# Mutations in a nanobody designed against FlgN

The target was the flagellar protein FlgN from Desulfurella.

Target sequence: MQEQLECIFQNIIAFYNELIEITKKETNCLTYIAVDDLETTIKHKKVVLQKLTANIRHLGELLKQEDKEKFSNYINTIKELSKKLEIQNQINAQIAQQHIAFSQSLIDLYSSFKKISQTYDKRSLIRYKSENNIRG

Starting nanobody, numbered sequentially along the chain: QVQLQESGGGLVQPGGSLRLSCAASGLTSNILEMSWYRQAPGKERELVATTQRYTDYTQYADSVKGRFTISRDNAKNTVSLQMNSLKPEDTAVYYCNLERVRDGRFYNYWGQGTQVTVSS

This is the structural model for those sequences.
């Protein structure tokens, strides 16, 4: 039981470290508009998130209240890594939003020239915005 | 360090079955997952199936879903691959992989491989 808990904590820490590196790579892909590398990076991130989620769920099943003090160093390390990942995810979300807003401004400008005789479809812009939002 | 011993390969007709086994010995603390990979002649090594030691996470290559089943015995540090409905395209050398975690880092260990041949 205690050996299993320690292994699960170590797994979670390793996956957070990997996710932080993947999310930094994602930042580069977003910054330089490297679309093919971004798609590959997001696929990798999703797999690692699934593995992390499985370990967090299993930790929740095994960890008892009296164990929290014993494993406080692991718990504090995970809290720090989770905050670091959240900050990096927020940076990436802002970069993606800037690209969406620029694209929306171009579409709005073009649509204003054609508005005299045409209707435009805002649902396509909503889909693009939703697909580029990344949540940790 | 870690030694991996595969067994169970062989020659089988299309539609047949085989069961591969891999036993880990040596420094086997902090095992994260054990996996099967395969490499056909002239192709890159590809993931076939993964199972984690302490969770119910499993992963299968699309080409083997529904035909192959990965299982583990944590007490014996053993992973097995039940291979049903075998096809000629399953012919490859199958490798056992063990991934450990230590100090926030991943360490991978490989077996020597076992040949699986599916032919008429």
């Amino acid at each position: 039981m205690q050996e299993q808990l320690e292994c699960i904590f170590q797994n979670i820490i390793a996956f957070y470290n990997e996710l932080i590196e993947i999310t930094k790579k994602e930042t580069n892909c977003l910054t330089y508009i490297a679309v093919d590398d971004l798609e590959t990076t997001i696929k990798h991130k999703k797999v690692v998130l699934q593995k992390l989620t499985a370990n967090i769920r299993h930790l929740g099943e095994l960890l008892k209240q009296e164990d929290k003090e014993k494993f406080s160093n692991y718990i504090n390390t995970i809290k720090e890594l989770s905050k670091k990942l959240e900050i990096q995810n927020q940076i990436n979300a802002q970069i993606a939003q800037q690209h969406i807003a620029f694209s929306q401004s171009l579409i709005d400008l073009y649509s204003s020239f054609k508005k005299i005789s045409q209707t435009y479809d805002k649902r396509s812009l909503i889909r693009y915005k939703s697909e580029n939002n990344i949540r940790g | 360090q870690v030694q991996l011993q595969e067994s169970g390969g062989g020659l089988v007709q299309p539609g047949g079955s085989l069961r591969l086994s891999c036993a880990a010995s040596g420094l086997t603390s902090n095992i994260l997952e054990m996996s099967w990979y395969r490499q056909a002649p002239g192709k890159e090594r590809e993931l076939v199936a993964t199972t984690q030691r302490y969770t119910d996470y499993t992963q299968y290559a699309d080409s083997v879903k529904g035909r192959f089943t990965i299982s583990r015995d944590n007490a014996k540090n053993t992973v097995s691959l039940q291979m049903n409905s075998l096809k000629p395209e399953d012919t490859a050398v199958y490798y056992c992989n063990l991934e450990r975690v230590r100090d926030g880092r991943f360490y991978n260990y490989w077996g020597q491989g076992t040949q699986v041949t599916v032919s008429s």

All structures and binding outcomes here are computational predictions, and none has been measured.

1. Mutating the nanobody's glycine 104 to tyrosine, in CDR3, gave a better predicted binder. The glycine had only grazed Ala14 and Asn17 of FlgN. The tyrosine packed against the target's Gln10, Ile13 and Tyr74 and made a backbone hydrogen bond to Gln10, so the ring probably helped by covering helical surface that glycine left exposed. This variant became the baseline.

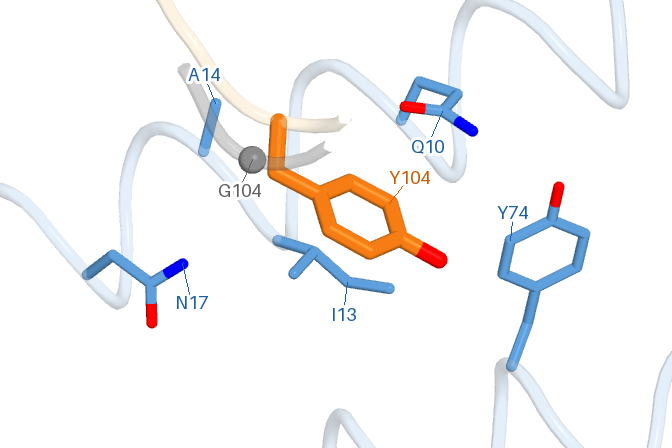
Glycine 104 to tyrosine, with the old residue in gray, the new one in orange, and FlgN's Gln10, Ile13, Ala14, Asn17 and Tyr74 in blue. Here and below, any dashes link polar atoms that lie close in one sampled model; the text follows the consensus of the predictions, so the two can differ.

2. With glutamine 59 changed to tyrosine in CDR2, predicted affinity was far lower. The glutamine had made only glancing contact with the target's Val47, yet the variant could not be placed reliably on FlgN. So marginal a contact did not explain so large a loss.

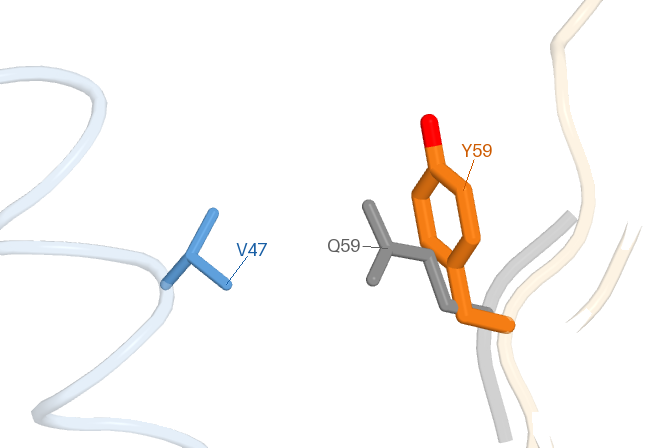
Glutamine 59 to tyrosine near FlgN's Val47, with the variant laid onto the earlier design's pose.

3. Aspartate 56 to glutamine, also in CDR2, underperformed badly in silico. The aspartate had formed a salt bridge with the target's Arg57 in the starting design but had no stable partner in the baseline. With glutamine, no convincing binding mode emerged. The negative charge may have mattered even without a persistent ion pair.

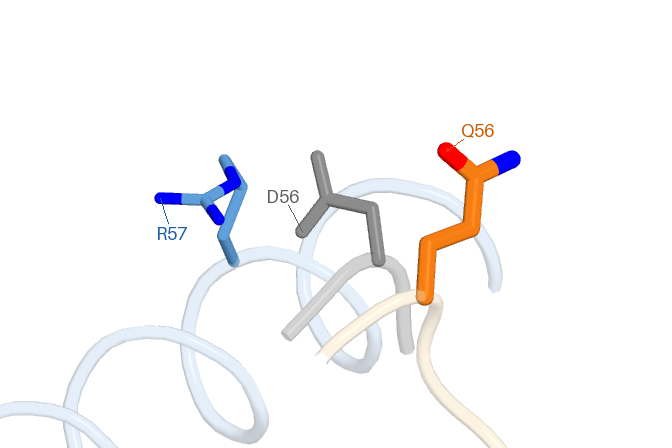
Aspartate 56 to glutamine, shown with FlgN's Arg57.

4. Changing aspartate 56 to serine was predicted to make binding much worse. Neither residue held a steady contact with FlgN, but the nanobody shifted on the target. Since a longer and a shorter neutral side chain had both done poorly, loss of the carboxylate seemed a likelier cause than size.

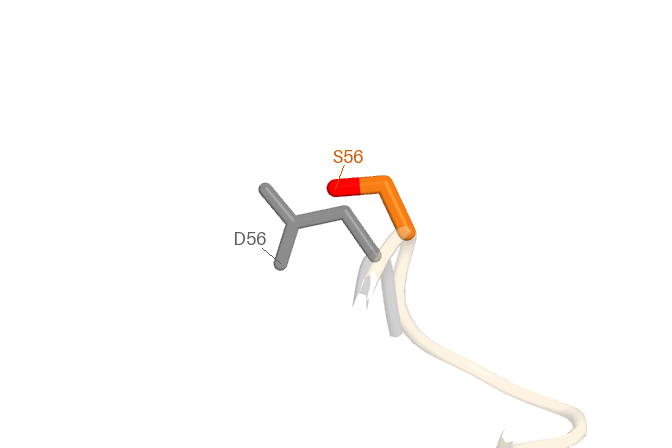
Aspartate 56 to serine, with the old binder laid onto the new pose and no target residue close enough to draw.

5. The mutation of tyrosine 104 to arginine was far inferior by the score. The tyrosine had lain against FlgN's Gln10, Ile13 and Tyr74, whereas the arginine variant had no well-defined position on the target. Bulk alone was apparently insufficient, and a flexible, charged side chain may have suited this partly hydrophobic patch less than a flat ring.

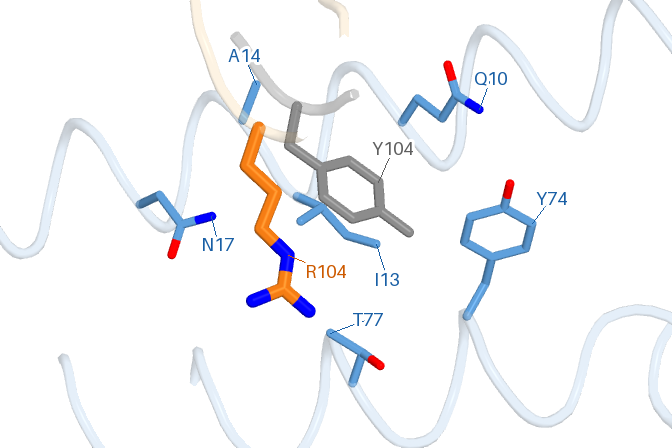
Tyrosine 104 to arginine among FlgN's Gln10, Ile13, Ala14, Asn17, Tyr74 and Thr77.

6. Valine 101 to alanine, in CDR3, produced a much poorer predicted binder. The valine had rested against Gln10 and Ala14, one turn apart on a target helix. With alanine the complex could not be modelled with confidence, perhaps because a lone methyl group left that spot underfilled.

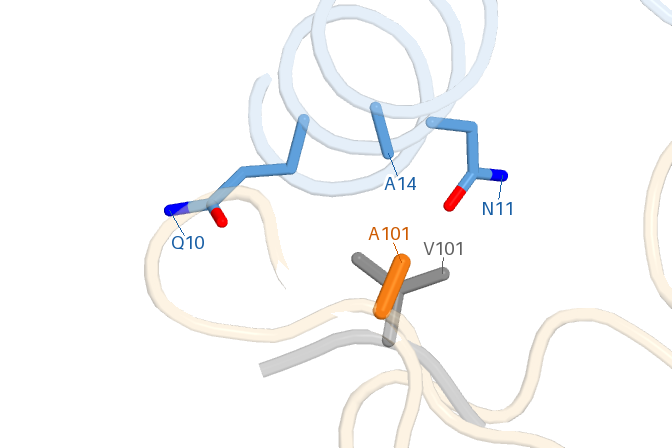
Valine 101 to alanine beside FlgN's Gln10, Asn11 and Ala14.

7. Mutating valine 101 to isoleucine lowered predicted affinity sharply. Isoleucine keeps valine's branching and adds just one carbon, yet no trustworthy arrangement replaced the packing on the target's Gln10 and Ala14. Taken with the alanine result, this suggested a site sensitive to side-chain size in both directions.

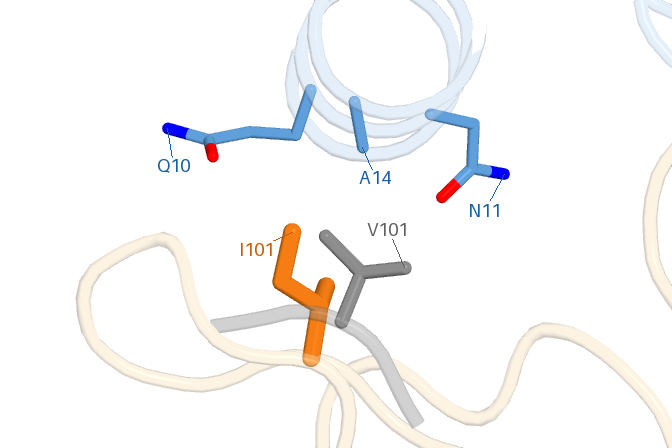
Valine 101 to isoleucine near FlgN's Gln10, Asn11 and Ala14, with the variant laid onto the earlier design's pose.

8. A variant combining tyrosine 54 to phenylalanine, in CDR2, with tyrosine 104 to glycine was predicted to bind far worse. Phe54 preserved the packing on FlgN's Gln4 and Cys7 and the backbone hydrogen bond to His58. Gly104 exchanged the tyrosine's contacts for a backbone hydrogen bond to the target's Asn17, and the nanobody's Glu33 gained packing on FlgN's Lys51. Given the first variant, the missing ring at 104 was the likelier cause, although Phe54 was never tested alone.

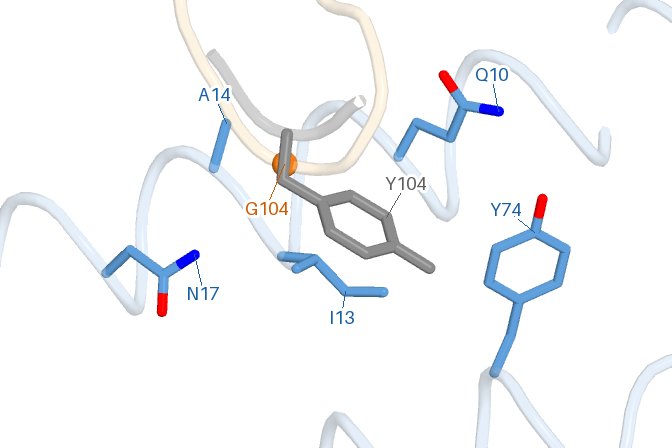
Tyrosine 104 to glycine, with FlgN's Gln10, Ile13, Ala14, Asn17 and Tyr74.

9. Tyrosine 54 to glycine fell far below the baseline in silico. The backbone hydrogen bond to the target's His58 survived, but packing on its Gln4 and Cys7 disappeared. The nanobody's Tyr57 also lost FlgN's Gln50, while Glu33 gained packing on the target's Lys51. Position 54 seemed to need a side chain as well as its backbone.

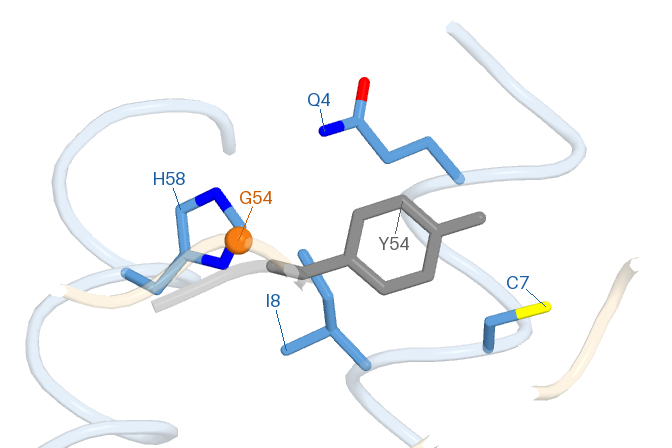
Tyrosine 54 to glycine beside FlgN's Gln4, Cys7, Ile8 and His58.

10. Predicted affinity was much lower after mutation of tyrosine 57 to phenylalanine in CDR2. Tyrosine had lain across the target's Gln50 and Lys51, but phenylalanine kept only Lys51, against which the nanobody's Glu33 now packed too. The hydroxyl may have helped seat the ring by the polar glutamine, though no hydrogen bond from it was seen.

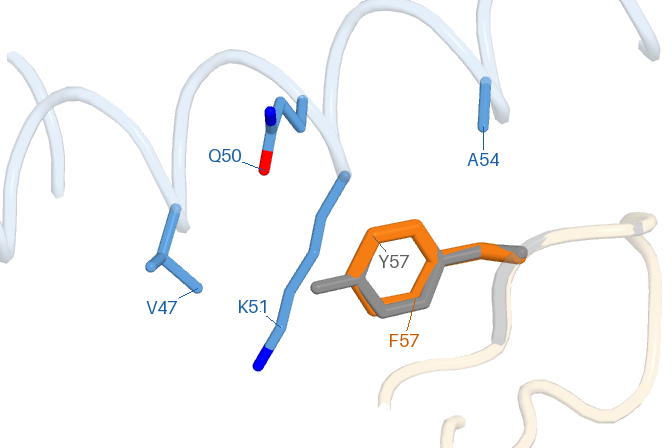
Tyrosine 57 to phenylalanine, with FlgN's Val47, Gln50, Lys51 and Ala54.

11. Glutamate 33 to asparagine, in CDR1, together with phenylalanine 106 to valine, in CDR3, gave a poorer predicted binder. Glu33 had formed a salt bridge with FlgN's Lys51, and Phe106 had covered the target's Ala14, Phe15 and Glu18. The variant bound in a different pose, with Val106 against the target's Arg57 and Asn33 just brushing it. Losing the charge, the ring or both could have caused the move.

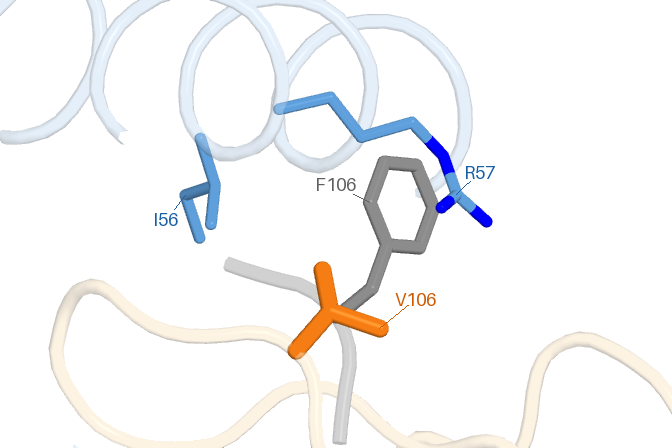
Phenylalanine 106 to valine near FlgN's Ile56 and Arg57, with the old binder laid onto the new pose.

12. Pairing tyrosine 54 to leucine with phenylalanine 106 to methionine was inferior by the score. Met106 reached the same target residues as phenylalanine, while Leu54 kept FlgN's Cys7 and His58 but lost Gln4. The nanobody's Asn30 also left the target's Cys7, and Tyr104 lost its backbone hydrogen bond to FlgN's Gln10. Extra packing of Glu33 on the target's Lys51 evidently did not compensate, and neither mutation could be blamed individually.

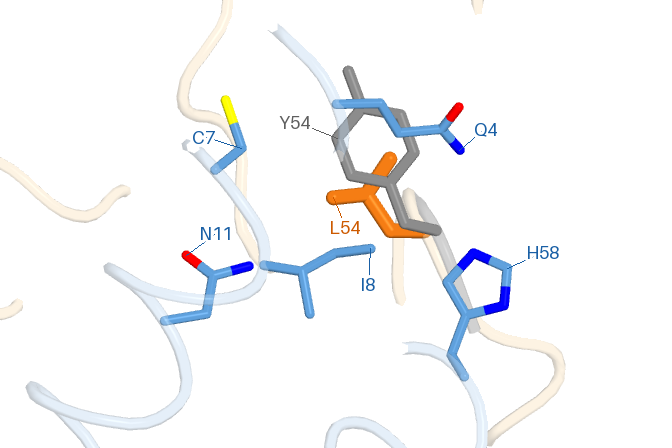
Tyrosine 54 to leucine among FlgN's Gln4, Cys7, Ile8, Asn11 and His58.

13. Threonine 55 to serine, in CDR2, combined with valine 101 to asparagine, outperformed the baseline in silico. Ser55 stayed against FlgN's Ala54 and Asn55 but gave up His58. Where valine had only packed, Asn101 hydrogen-bonded to the target's Asn11 and the backbone of Gln10, plausibly because it offered an amide at roughly valine's size. Nearby, Tyr54 gained FlgN's Ile8 but lost its bond to His58, and the backbone bond of Tyr104 moved from the target's Gln10 to Asn17. Phe106 gained FlgN's Asn11, and Asn30 lost its packing on the target's Cys7. The credit could not be divided, and both mutations entered the baseline.

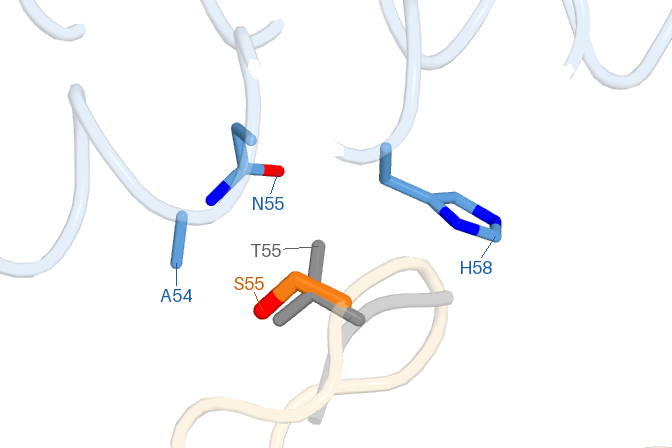
Threonine 55 to serine beside FlgN's Ala54, Asn55 and His58.

14. On this baseline, tyrosine 104 to glycine was predicted to bind much worse. The packing on FlgN's Gln10 and Ile13 and the bond to Asn17 vanished, with nothing lasting in their place. The nanobody's Phe106 also came away from the target's Asn11 and Phe15, suggesting that the tyrosine helped position the neighboring part of CDR3.

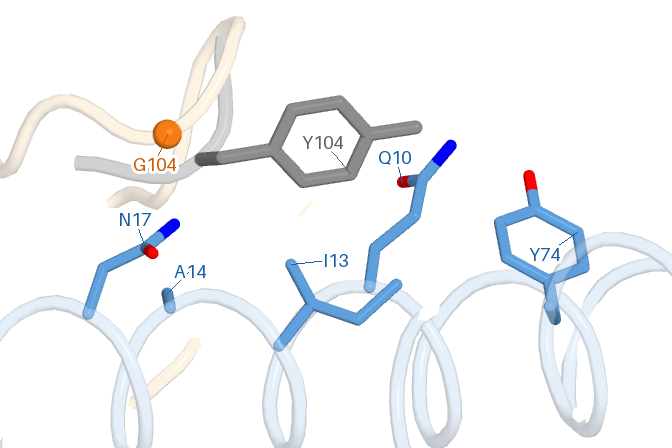
Tyrosine 104 to glycine, shown against FlgN's Gln10, Ile13, Ala14, Asn17 and Tyr74.

15. Mutating tyrosine 57 to arginine made a far poorer predicted binder. The ring had packed on the target's Gln50 and Lys51, whereas the variant found no dependable placement. A positive charge beside that lysine may have been unfavorable, but neutral phenylalanine had also done poorly, pointing to a more specific preference for tyrosine.

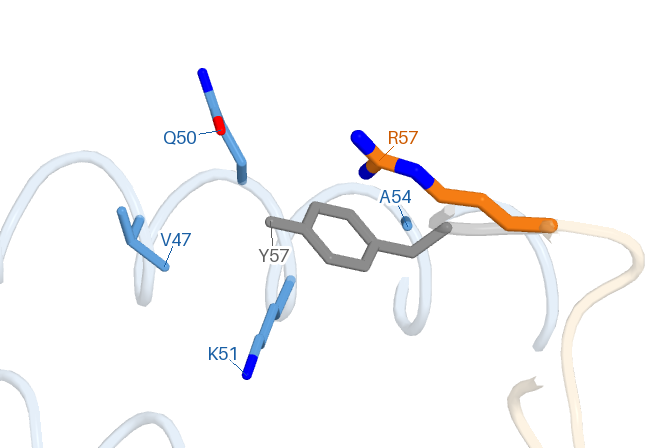
Tyrosine 57 to arginine near FlgN's Val47, Gln50, Lys51 and Ala54.

16. Leucine 32 to histidine, in CDR1, along with tyrosine 57 to glutamine, lowered predicted affinity. His32 retained leucine's packing on FlgN's Asn11 and Phe15, but Gln57 merely skimmed the target's Gln50, Lys51 and Ala54. Ser55 lost FlgN's Asn55, while Tyr54 regained its backbone bond to the target's His58. Weaker packing at 57 fitted the earlier results, though a cost from histidine could not be excluded.

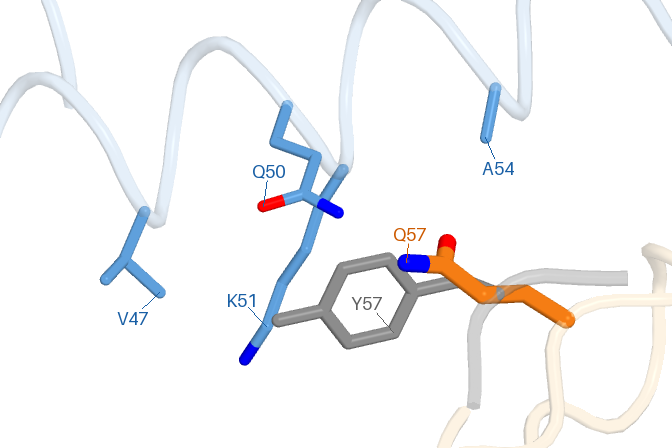
Tyrosine 57 to glutamine, with FlgN's Val47, Gln50, Lys51 and Ala54.

17. Glutamate 33 to aspartate was far inferior by the score. The shorter acid kept the salt bridge to FlgN's Lys51, and both it and the nanobody's Gln52 gained packing on that lysine. In CDR3, Tyr104 lost its bond to the target's Asn17, and Phe106 traded FlgN's Asn11 for Glu18. The local contacts did not explain the drop, though holding the ion pair with a shorter reach may have strained the fit elsewhere.

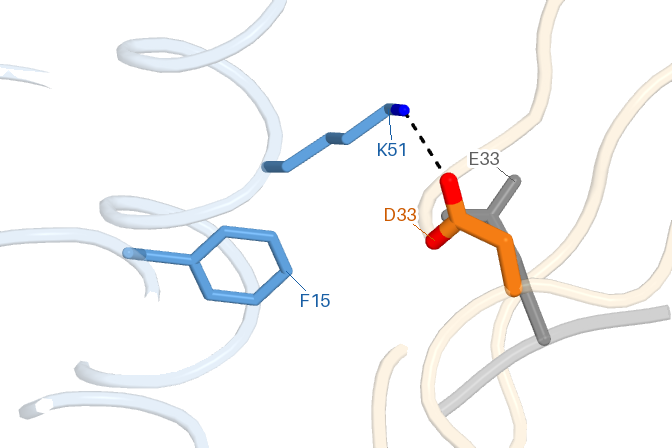
Glutamate 33 to aspartate beside FlgN's Phe15 and Lys51.

18. With leucine 32 changed to asparagine, the nanobody was predicted to bind better. Asn32 packed on the target's Asn11 and Phe15 as leucine had, and the nanobody's Gln52 gained packing on FlgN's Lys51. A compact amide may have suited this partly polar spot, but the contacts offered little explanation. The mutation was kept.

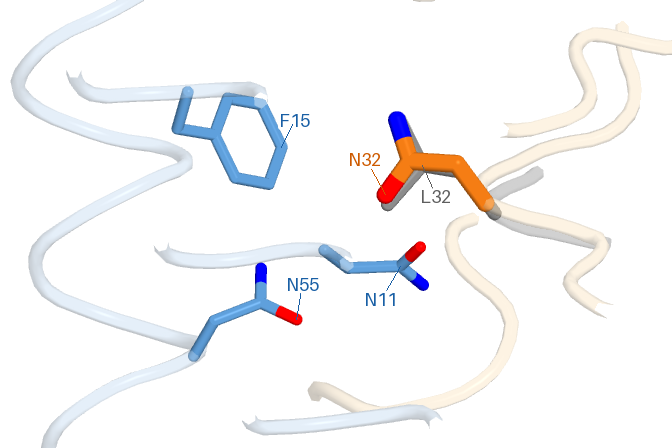
Leucine 32 to asparagine among FlgN's Asn11, Phe15 and Asn55.

The best design carried leucine 32 to asparagine, threonine 55 to serine, valine 101 to asparagine and glycine 104 to tyrosine. It was a far better predicted binder than the starting nanobody, and its interface was modelled with confidence.

Final sequence: QVQLQESGGGLVQPGGSLRLSCAASGLTSNINEMSWYRQAPGKERELVATTQRYSDYTQYADSVKGRFTISRDNAKNTVSLQMNSLKPEDTAVYYCNLERNRDYRFYNYWGQGTQVTVSS

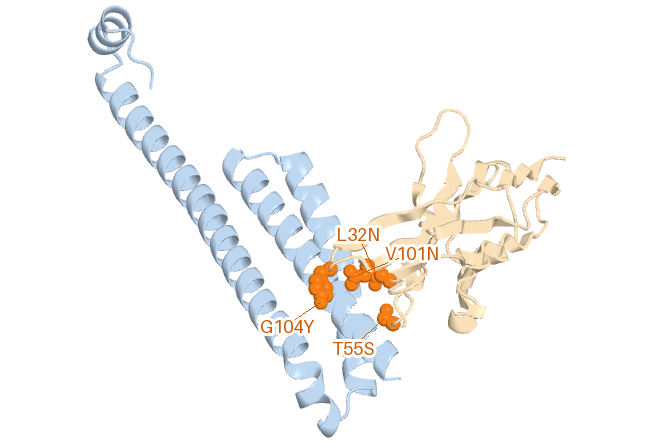
The whole final complex, with FlgN in pale blue, the nanobody in pale orange and the side chains that differ from the start as orange spheres.

Along FlgN's helical surface from Gln4 to Glu21, the predictions favored aromatic packing interspersed with compact amides. The nanobody supplied the rings through Tyr54, Tyr104 and Phe106, although the last was only ever mutated in combination. The favored amides were Asn32 and the hydrogen-bonding Asn101, which was tested together with Ser55. The nanobody's Asn30 also hydrogen-bonded to the target's Gln10, and its Arg105 paired with the target's Glu21, but neither was varied.

Against FlgN's stretch from Gln50 to Arg57, the predictions favored a nanobody with tyrosine at 57, hydroxyl included, a full-length glutamate at 33 for the target's Lys51, and aspartate at 56, which paired with the target's Arg57 in the final model. They disfavored replacing the interface tyrosines with glycine or arginine, neutralizing position 56, shortening the acid at 33, putting alanine or isoleucine at 101, and introducing tyrosine at 59.